User: How can a helical binder cover a site where greasy side chains lie among arginines, lysines and glutamates? The target is a DUF4296 domain-containing protein from Opitutae.

Target sequence: MAPRRRLHAWIAAAALLLGTGCQPQALDEKVTVRDDLSFSMWLSRQSRDLTLTDRRDLTDALQQIKFTVMTASPGLTPAEQTQAAYAQLQGHTIREILSASYTLQHDRIAEEVAALLGREDRYRTVDPAKLNADAREFLEGFKGRMEQRRSEMQRLEDRRLLIETR

Starting minibinder: NDRRDREYREEQIRLYRMLLQMLGRQIDNLEEQIKFLAIRRTVDGEEREEDRRELRELIRELFRVQAQFAAAFRRIVELLQ

A model of the two together, with the target as the first chain:
């Protein structure tokens, strides 16, 4: 099989998927609503084109934006926080909002993992025979907690790739 | 008005719970880093100046984050009243 022919066919297929003849997808709709009531009504109209997971994750992304506004601007009233949160969404598609949300969550966990791996790497030279029972128990638990962190990062990466390619 | 005020209060409680979760993750991360330093000091048998400095910095940051956690918790209690 000729890799060059497959590459050209793959490029052509990608171009067709990006062509002007594609039907609009809900994921490519821009957010124009400006309050919670309008958001709820608008989101309910997307039910045929969005999965339950997509809708939950979009709602969570909005909550994360409101949270960021609260922490960055602690003097705002609840109404002002809501207005600022929706201002950040304006003009962005659902796809962009979800992709950014998954990336942010992934990167937060990645930073935690990086800090802990730096500590673990320095530890690798320690003689295991010198470890007491408490240290052994901590290190065994740490492996499980680290695997949980990496599993969640993978879940977020899988969600991001899914939303970006659907 | 009473409905809107209740809805705003419930939203604020949700946002402060998210803050508690974030701060809790930071506390857990700091505690794990502190435990690695404590294990290394026990095994090496000698205190290194780098490790003392890093431990002081981690403990200071842990106290700062714990204070933020307590403040967020108090805010939730106030909103529930």
């Amino acid at each position: 099989m000729a890799p060059r022919r497959r590459l050209h066919a793959w490029i052509a297929a990608a171009a067709l998927l990006l062509g002007t003849g594609c039907q609009p997808q809900a994921l490519d709709e821009k957010v124009t609503v400006r309050d919670d009531l309008s958001f709820s009504m608008w989101l309910s109209r997307q039910s045929r084109d969005l999965t339950l997971t997509d809708r939950r994750d979009l709602t969570d992304a909005l909550q994360q934006i409101k949270f960021t506004v609260m922490t960055a601007s602690p003097g705002l009233t609840p109404a002002e926080q809501t207005q600022a949160a929706y201002a950040q969404l304006q003009g962005h598609t659902i796809r962009e909002i979800l992709s950014a949300s998954y990336t942010l969550q992934h990167d937060r966990i990645a930073e935690e993992v990086a800090a802990l791996l730096g500590r673990e790497d320095r530890y690798r030279t320690v003689d295991p025979a010198k470890l007491n029972a408490d240290a052994r128990e901590f290190l065994e638990g740490f492996k499980g907690r680290m695997e949980q962190r990496r599993s969640e990062m993978q879940r977020l990466e899988d969600r991001r790739l899914l939303i970006e390619t659907r | 008005n009473d409905r809107r005020d209740r809805e705003y209060r419930e939203e604020q409680i949700r946002l402060y719970r998210m803050l508690l979760q974030m701060l809790g993750r930071q506390i857990d991360n700091l505690e794990e880093q502190i435990k690695f330093l404590a294990i290394r000091r026990t095994v090496d048998g000698e205190e290194r100046e780098e490790d003392r400095r890093e431990l002081r910095e981690l403990i200071r940051e842990l106290f700062r984050v714990q204070a933020q956690f307590a403040a967020a918790f108090r805010r939730i209690v106030e909103l529930l009243q």

Advisor: It has to cover the nonpolar patches while giving nearby charges partners or access to water. The binder's first helix runs from target F67 and M70 to target Y123, F138 and F142, and its second helix offers E54 to target R119 and R122. All structures and outcomes here come from computational prediction and assessment of the interface, not from measurement.

User: What do Q12F and Q33V, on the first helix, do to the starting design?

Advisor: They are expected to hurt badly. Q12 rests on target P78 and hydrogen-bonds to target Q81, whereas F12 finds no lasting partner. V33 still lies against target R119 but cannot make glutamine's hydrogen bond. Binder L15 also loses touch with target K66 and F67. The start remains the current lead.

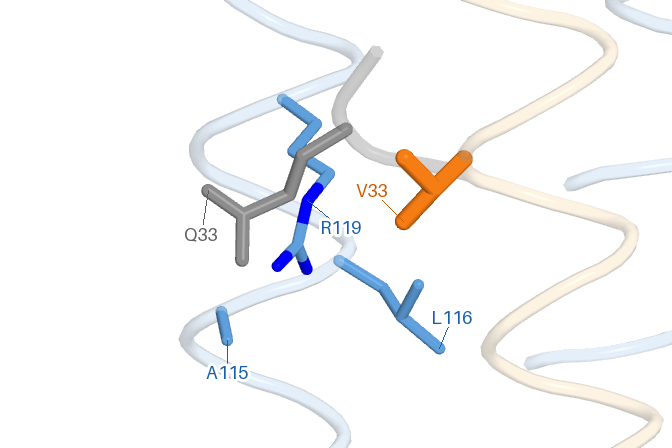
Q33V beside target A115, L116 and R119, with the old side chain gray, the new one orange and target residues blue. Only one of the repeated predictions is pictured each time, with dashes for its possible hydrogen bonds; the text follows the consensus of the predictions, so the two can differ.

User: What about Y16T, R25I, N29L and Q33H?

Advisor: This design is predicted to be strongly deleterious. In the current lead, Y16 covers target M70, R25 pairs with target E112, N29 bonds to that glutamate's backbone, and Q33 bonds to target R119. The variant has no reliable placement, so its contacts are unknown.

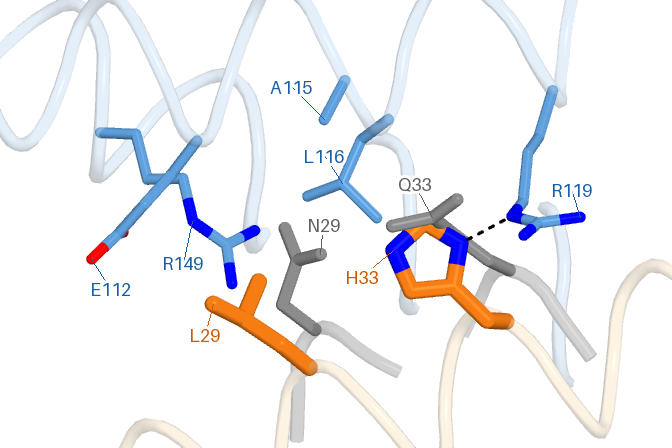
Q33H and N29L near target E112, L116 and R119.

User: And K35R with V43A?

Advisor: The pair is predicted to be neutral and is not kept. R35 stays against target F138, as lysine does, and adds a hydrogen bond to the backbone of target D134. The smaller A43 retains target K130 but gives up target V126.

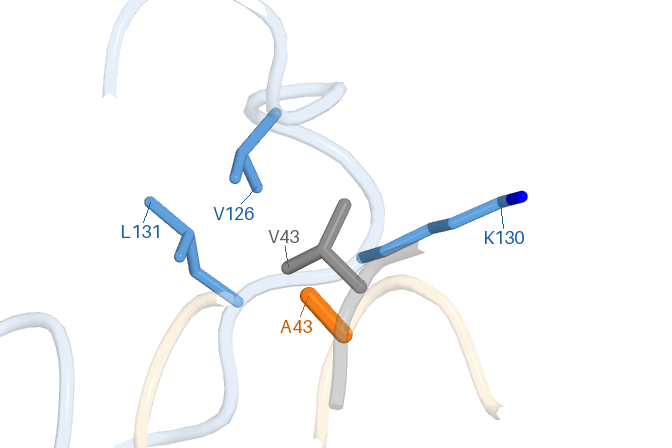
V43A with target V126, K130 and L131.

User: How do E11K, L15V, R25Y and Q33Y fare?

Advisor: They are expected to hurt severely, and no bound arrangement is convincing. E11K puts a positive charge where an acid pairs with target K66, and R25Y removes the charge facing target E112. L15V shortens a side chain nestled against target K66, F67 and M70, while Q33Y adds bulk by target R119. Any of these could contribute.

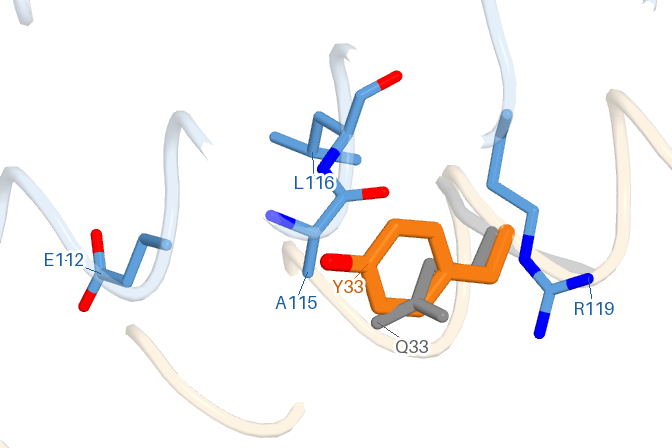
Q33Y overlaid on the earlier design's pose, near target E112, L116 and R119.

User: What if E11K comes with K35F?

Advisor: That is also predicted to be highly deleterious, with the binder's placement uncertain. Trading the salt bridge to target K66 for likely repulsion would fit both E11K designs. However, K35F alters the residue lying on target F138, so the charge reversal is not isolated.

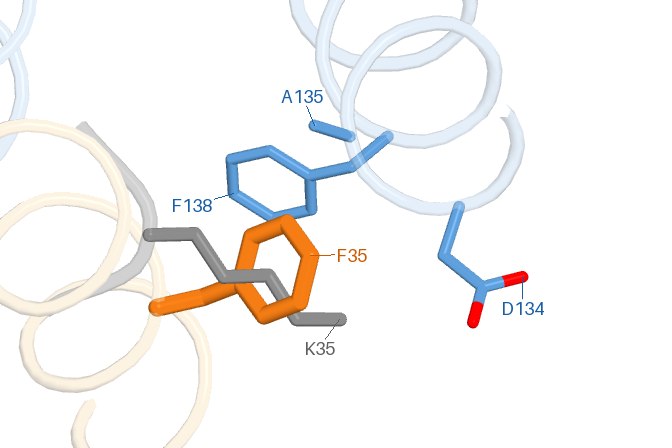
K35F beside target D134, A135 and F138.

User: What happens with R14I, L19F, R25Y and F36Y?

Advisor: The combination is expected to hurt greatly. R14 only grazes target Q63, but L19 sits on target F67 and R25 pairs with target E112. F36 fills a pocket lined by target R119, E120, Y123, F138, L139 and F142, where an added hydroxyl might be awkward. Without a trustworthy pose, that remains a guess.

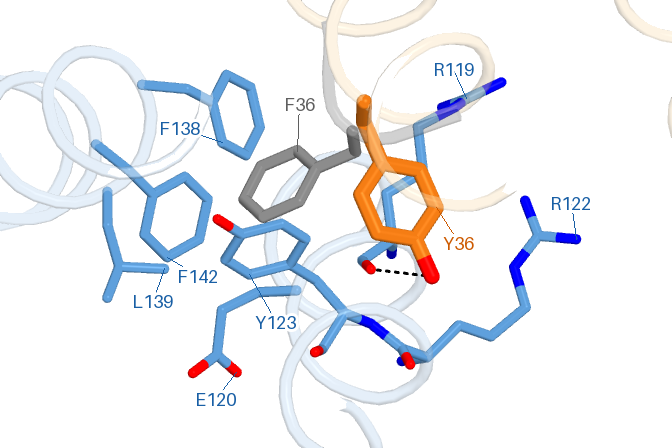
F36Y among target R119, Y123, F138, L139 and F142.

User: And R14K, L19N, F36W and, on the second helix, E54L?

Advisor: These are predicted to be strongly deleterious. W36 keeps phenylalanine's neighbours, and K14 drops a faint contact with target Q63. N19 still meets target F67, but with a polar amide, and L54 forfeits the salt bridges to target R119 and R122. Poorer chemical matching at those positions may explain the loss.

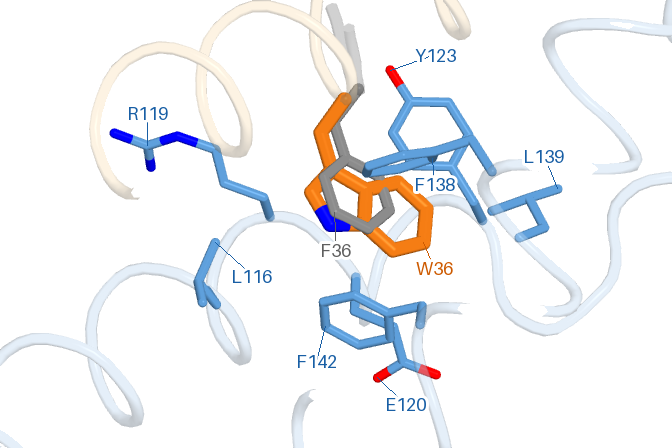
F36W among target R119, Y123, F138 and F142.

User: What of L15Y, F36M, L37Y and V43M?

Advisor: Together they are expected to hurt a great deal. Y15 bonds to target Q81 but leaves target F67 and M70. M36 loses target L139, Y37 loses a light touch on target R119, and M43 exchanges target K130 for Y123. Binder Y8 comes away and the E11 salt bridge breaks, suggesting that this end of the helix seats poorly.

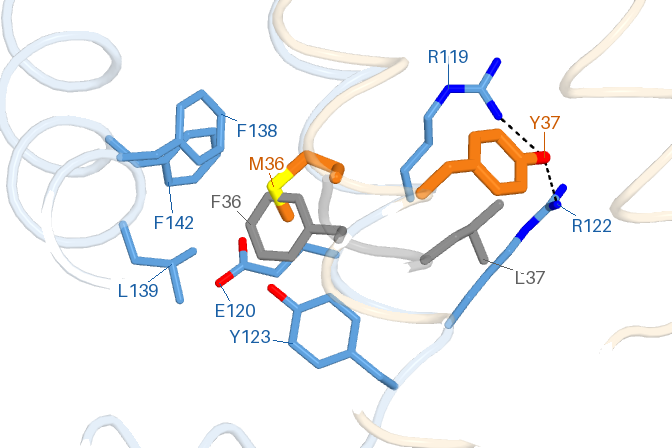
F36M and L37Y with target R119, Y123, F138 and F142.

User: How about E32D and A38V?

Advisor: This pair is predicted to be beneficial, and the design becomes the current lead. E32 lies against target F138 and R145 and forms salt bridges with target R145 and R149. The shorter D32 keeps only the F138 contact and R145 bridge. Position 38 has no persistent target contact before or after, so the contacts do not explain the gain.

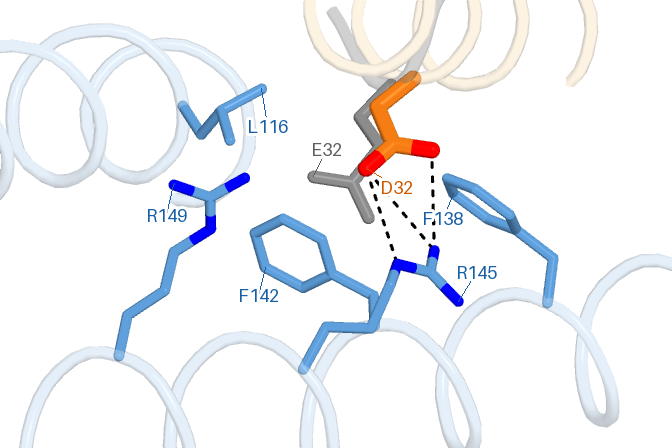
E32D near target F138, R145 and R149.

User: On that background, what do F36L and L37R do?

Advisor: Their net effect is predicted to be neutral, so neither is carried forward. L36 loses target E120 and L139 but retains target R119, Y123, F138 and F142, suggesting that a ring is not essential here. R37 lies more closely against target R119 than leucine does, while bringing positive charge near it and target R122.

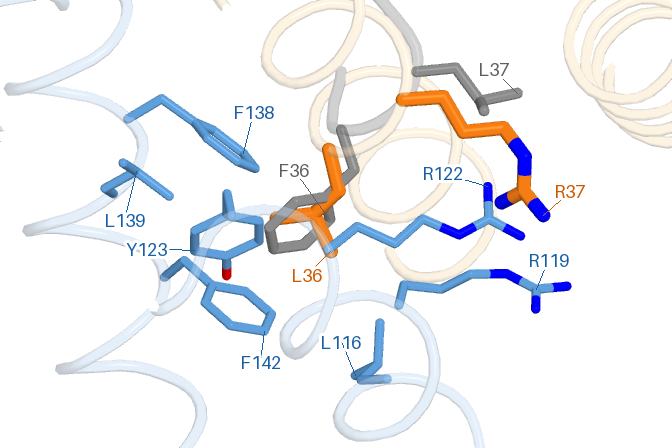
F36L and L37R with target R119, R122, Y123 and F138.

User: What comes of R14S, F36Y, R40D and E54D?

Advisor: They are expected to hurt severely, and the complex cannot be modelled reliably. In the current lead, R14 brushes target Q63 and R40 leans on target Y123. F36Y again adds a hydroxyl to the pocket residue, and D54 may be too short to pair well with target R119 and R122.

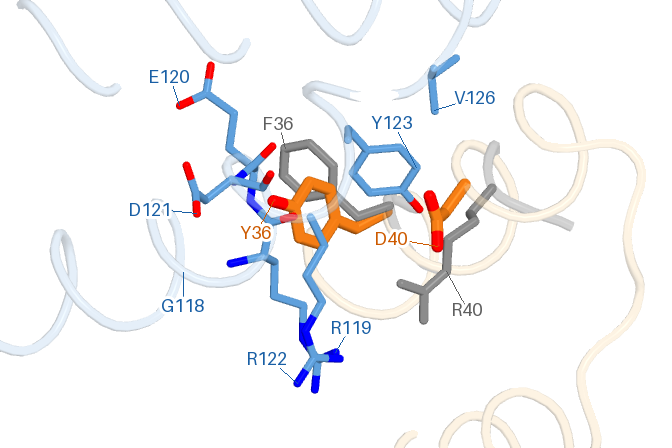
F36Y and R40D overlaid on the earlier design's pose, near target R119, R122 and Y123.

User: And Y8L, R14E, Q33I and L37I?

Advisor: This set is predicted to be deleterious. L8 keeps target P78 but loses target A79. I33 trades the hydrogen bond to target R119 for added packing against target L116, and binder E11 loses a hydrogen bond to target Q63. Positions 14 and 37 remain marginal contacts.

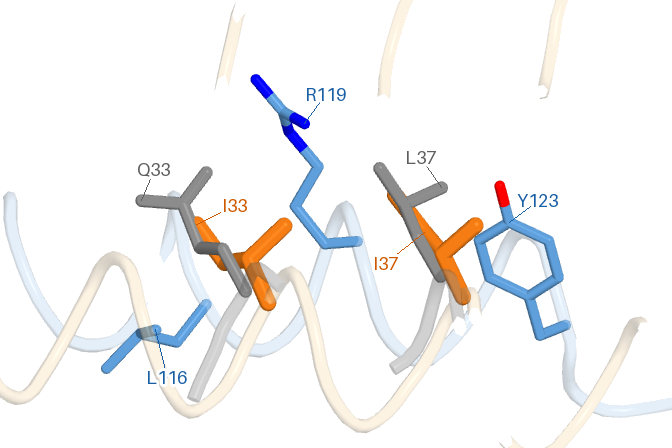
Q33I and L37I beside target L116, R119 and Y123.

User: What about L15I, M22K, R25M and E54L?

Advisor: These edits are expected to hurt badly. The binder shifts, with I15 moving from target K66, F67 and M70 to target T59, and K22 leaving target F67 to pair with target D60. The uncharged M25 and L54 give up the salt bridges to target E112, R119 and R122. The new contacts apparently cannot compensate.

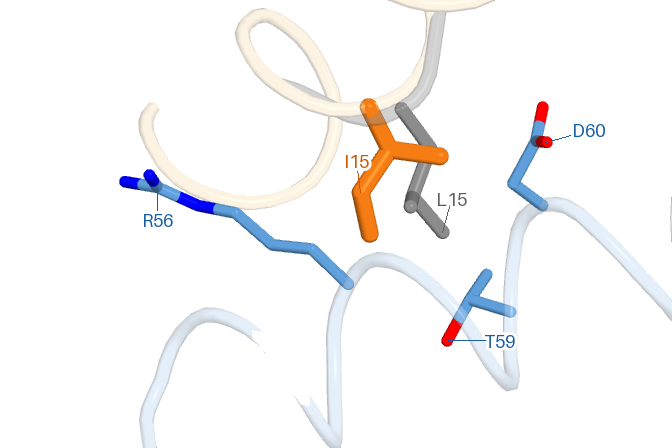
L15I near target R56, T59 and D60, with the old binder overlaid on the new pose.

User: How do L15H, N29I, R40W and E54Y compare with the current lead?

Advisor: They are predicted to be highly deleterious. The pose moves again, and H15 leaves leucine's nonpolar patch to bond with target Q63. I29 switches from target L116 to E112, and W40 adds target V126 to its Y123 contact. Y54 lies against target R119 but offers no charge to pair with it.

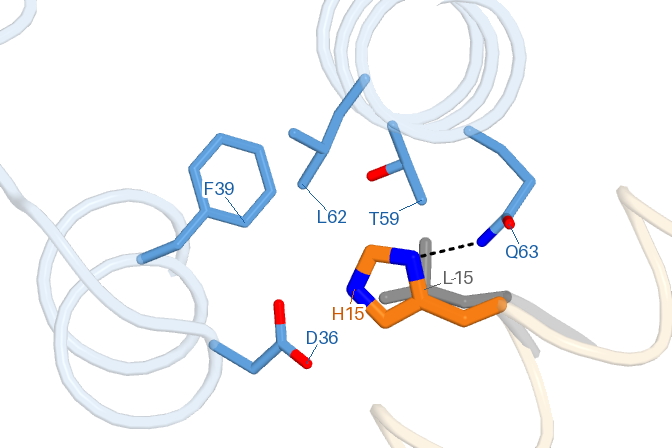
L15H near target T59, L62 and Q63, with the old binder overlaid on the new pose.

User: What happens with M22Q, N29V, V43A and D44E?

Advisor: The combination is expected to help, and all four edits pass into the current lead. Q22 preserves methionine's contact with target F67, and V29 touches target E112 as well as L116. A43 keeps target K130 while losing V126, and E44 just reaches target T125. Valine may suit the carbon-rich surface around target L116, though no edit is isolated. The gain comes despite binder Q33 losing its hydrogen bond to target R119.

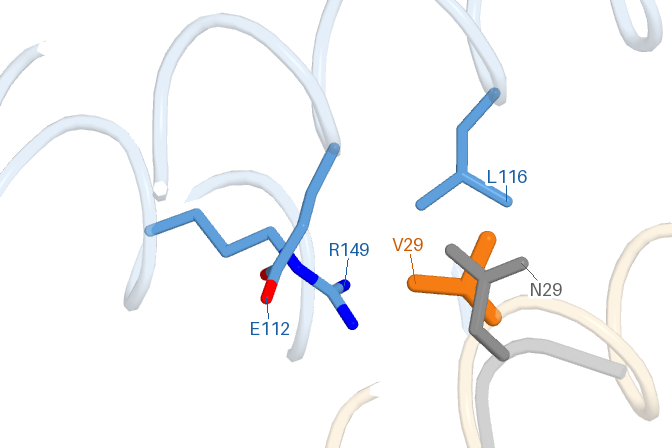
N29V with target E112, L116 and R149.

User: And L37A with E50K, on the second helix?

Advisor: These are predicted to be neutral, and the current lead stands. Neither L37 nor A37 steadily touches the target here. K50 loses the salt bridge to target R122, which suggests that this pairing is dispensable, perhaps because binder E54 also engages that arginine.

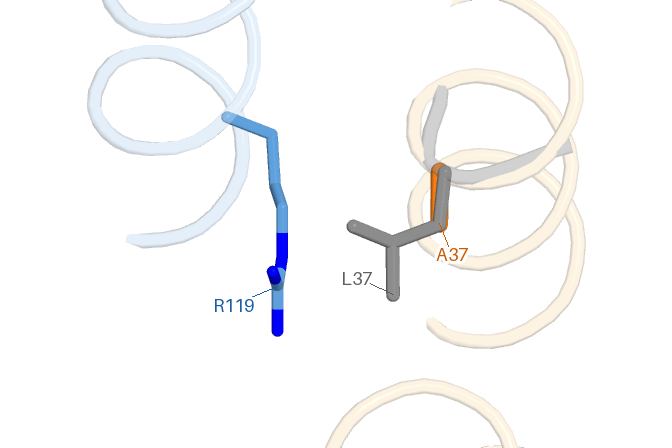
L37A beside target R119.

User: What do R40D and E54F do?

Advisor: They are expected to hurt and are not kept. D40 replaces like-charge proximity to target R122 with a salt bridge, but loses arginine's hydrogen bond to that residue's backbone. F54 gives up the bridges to target R119 and R122 and merely skims R119. That loss plausibly outweighs the new pairing.

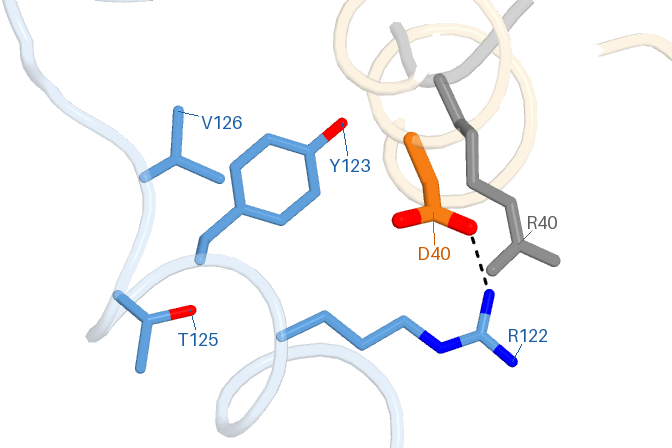
R40D with target R122, Y123, T125 and V126.

User: Which design comes out best overall?

Advisor: It is the one carrying M22Q, N29V, E32D, A38V, V43A and D44E. Together these edits are predicted to be beneficial relative to the start, and the interface is modelled with confidence.

Final sequence: NDRRDREYREEQIRLYRMLLQQLGRQIDVLEDQIKFLVIRRTAEGEEREEDRRELRELIRELFRVQAQFAAAFRRIVELLQ

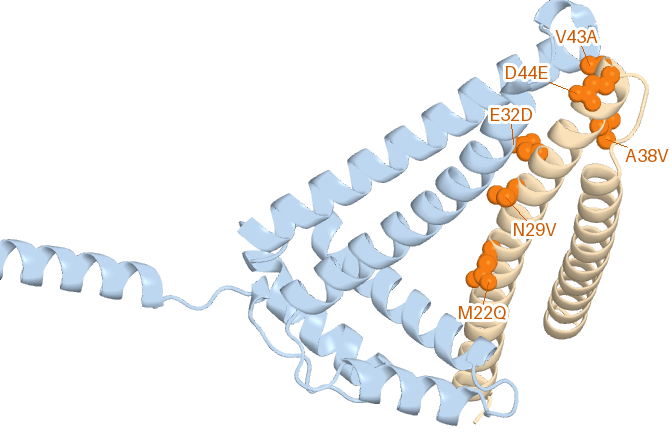
The whole final complex, with the target pale blue, the binder pale orange and side chains that differ from the start as orange spheres.

User: So what does this target want from a binder?

Advisor: The predictions favor a long helix joining two nonpolar patches, though grouped edits make each residue's role an inference. At one end, binder L15, Y16, M18 and L19 cover the region of target F67 and M70, with Y8 and Q12 by target P78. Every design replacing L15 fares far worse. At the other, binder F36 and I39 meet the surface around target F138. Leucine is tolerated at 36 alongside L37R, while tyrosine, tryptophan and methionine appear only in much poorer designs. Between the patches, the favored design has valine at 29 and glutamine at 22 and 33.

The predictions also favor complementary charges: binder E11 for target K66, R25 for target E112, D32 for target R145, and E54 for target R119 and R122. Binder positions 37, 43 and 50 look more forgiving. The changes to avoid are reversing the charge at 11, removing it at 25 or 54, and disturbing the leucine at 15.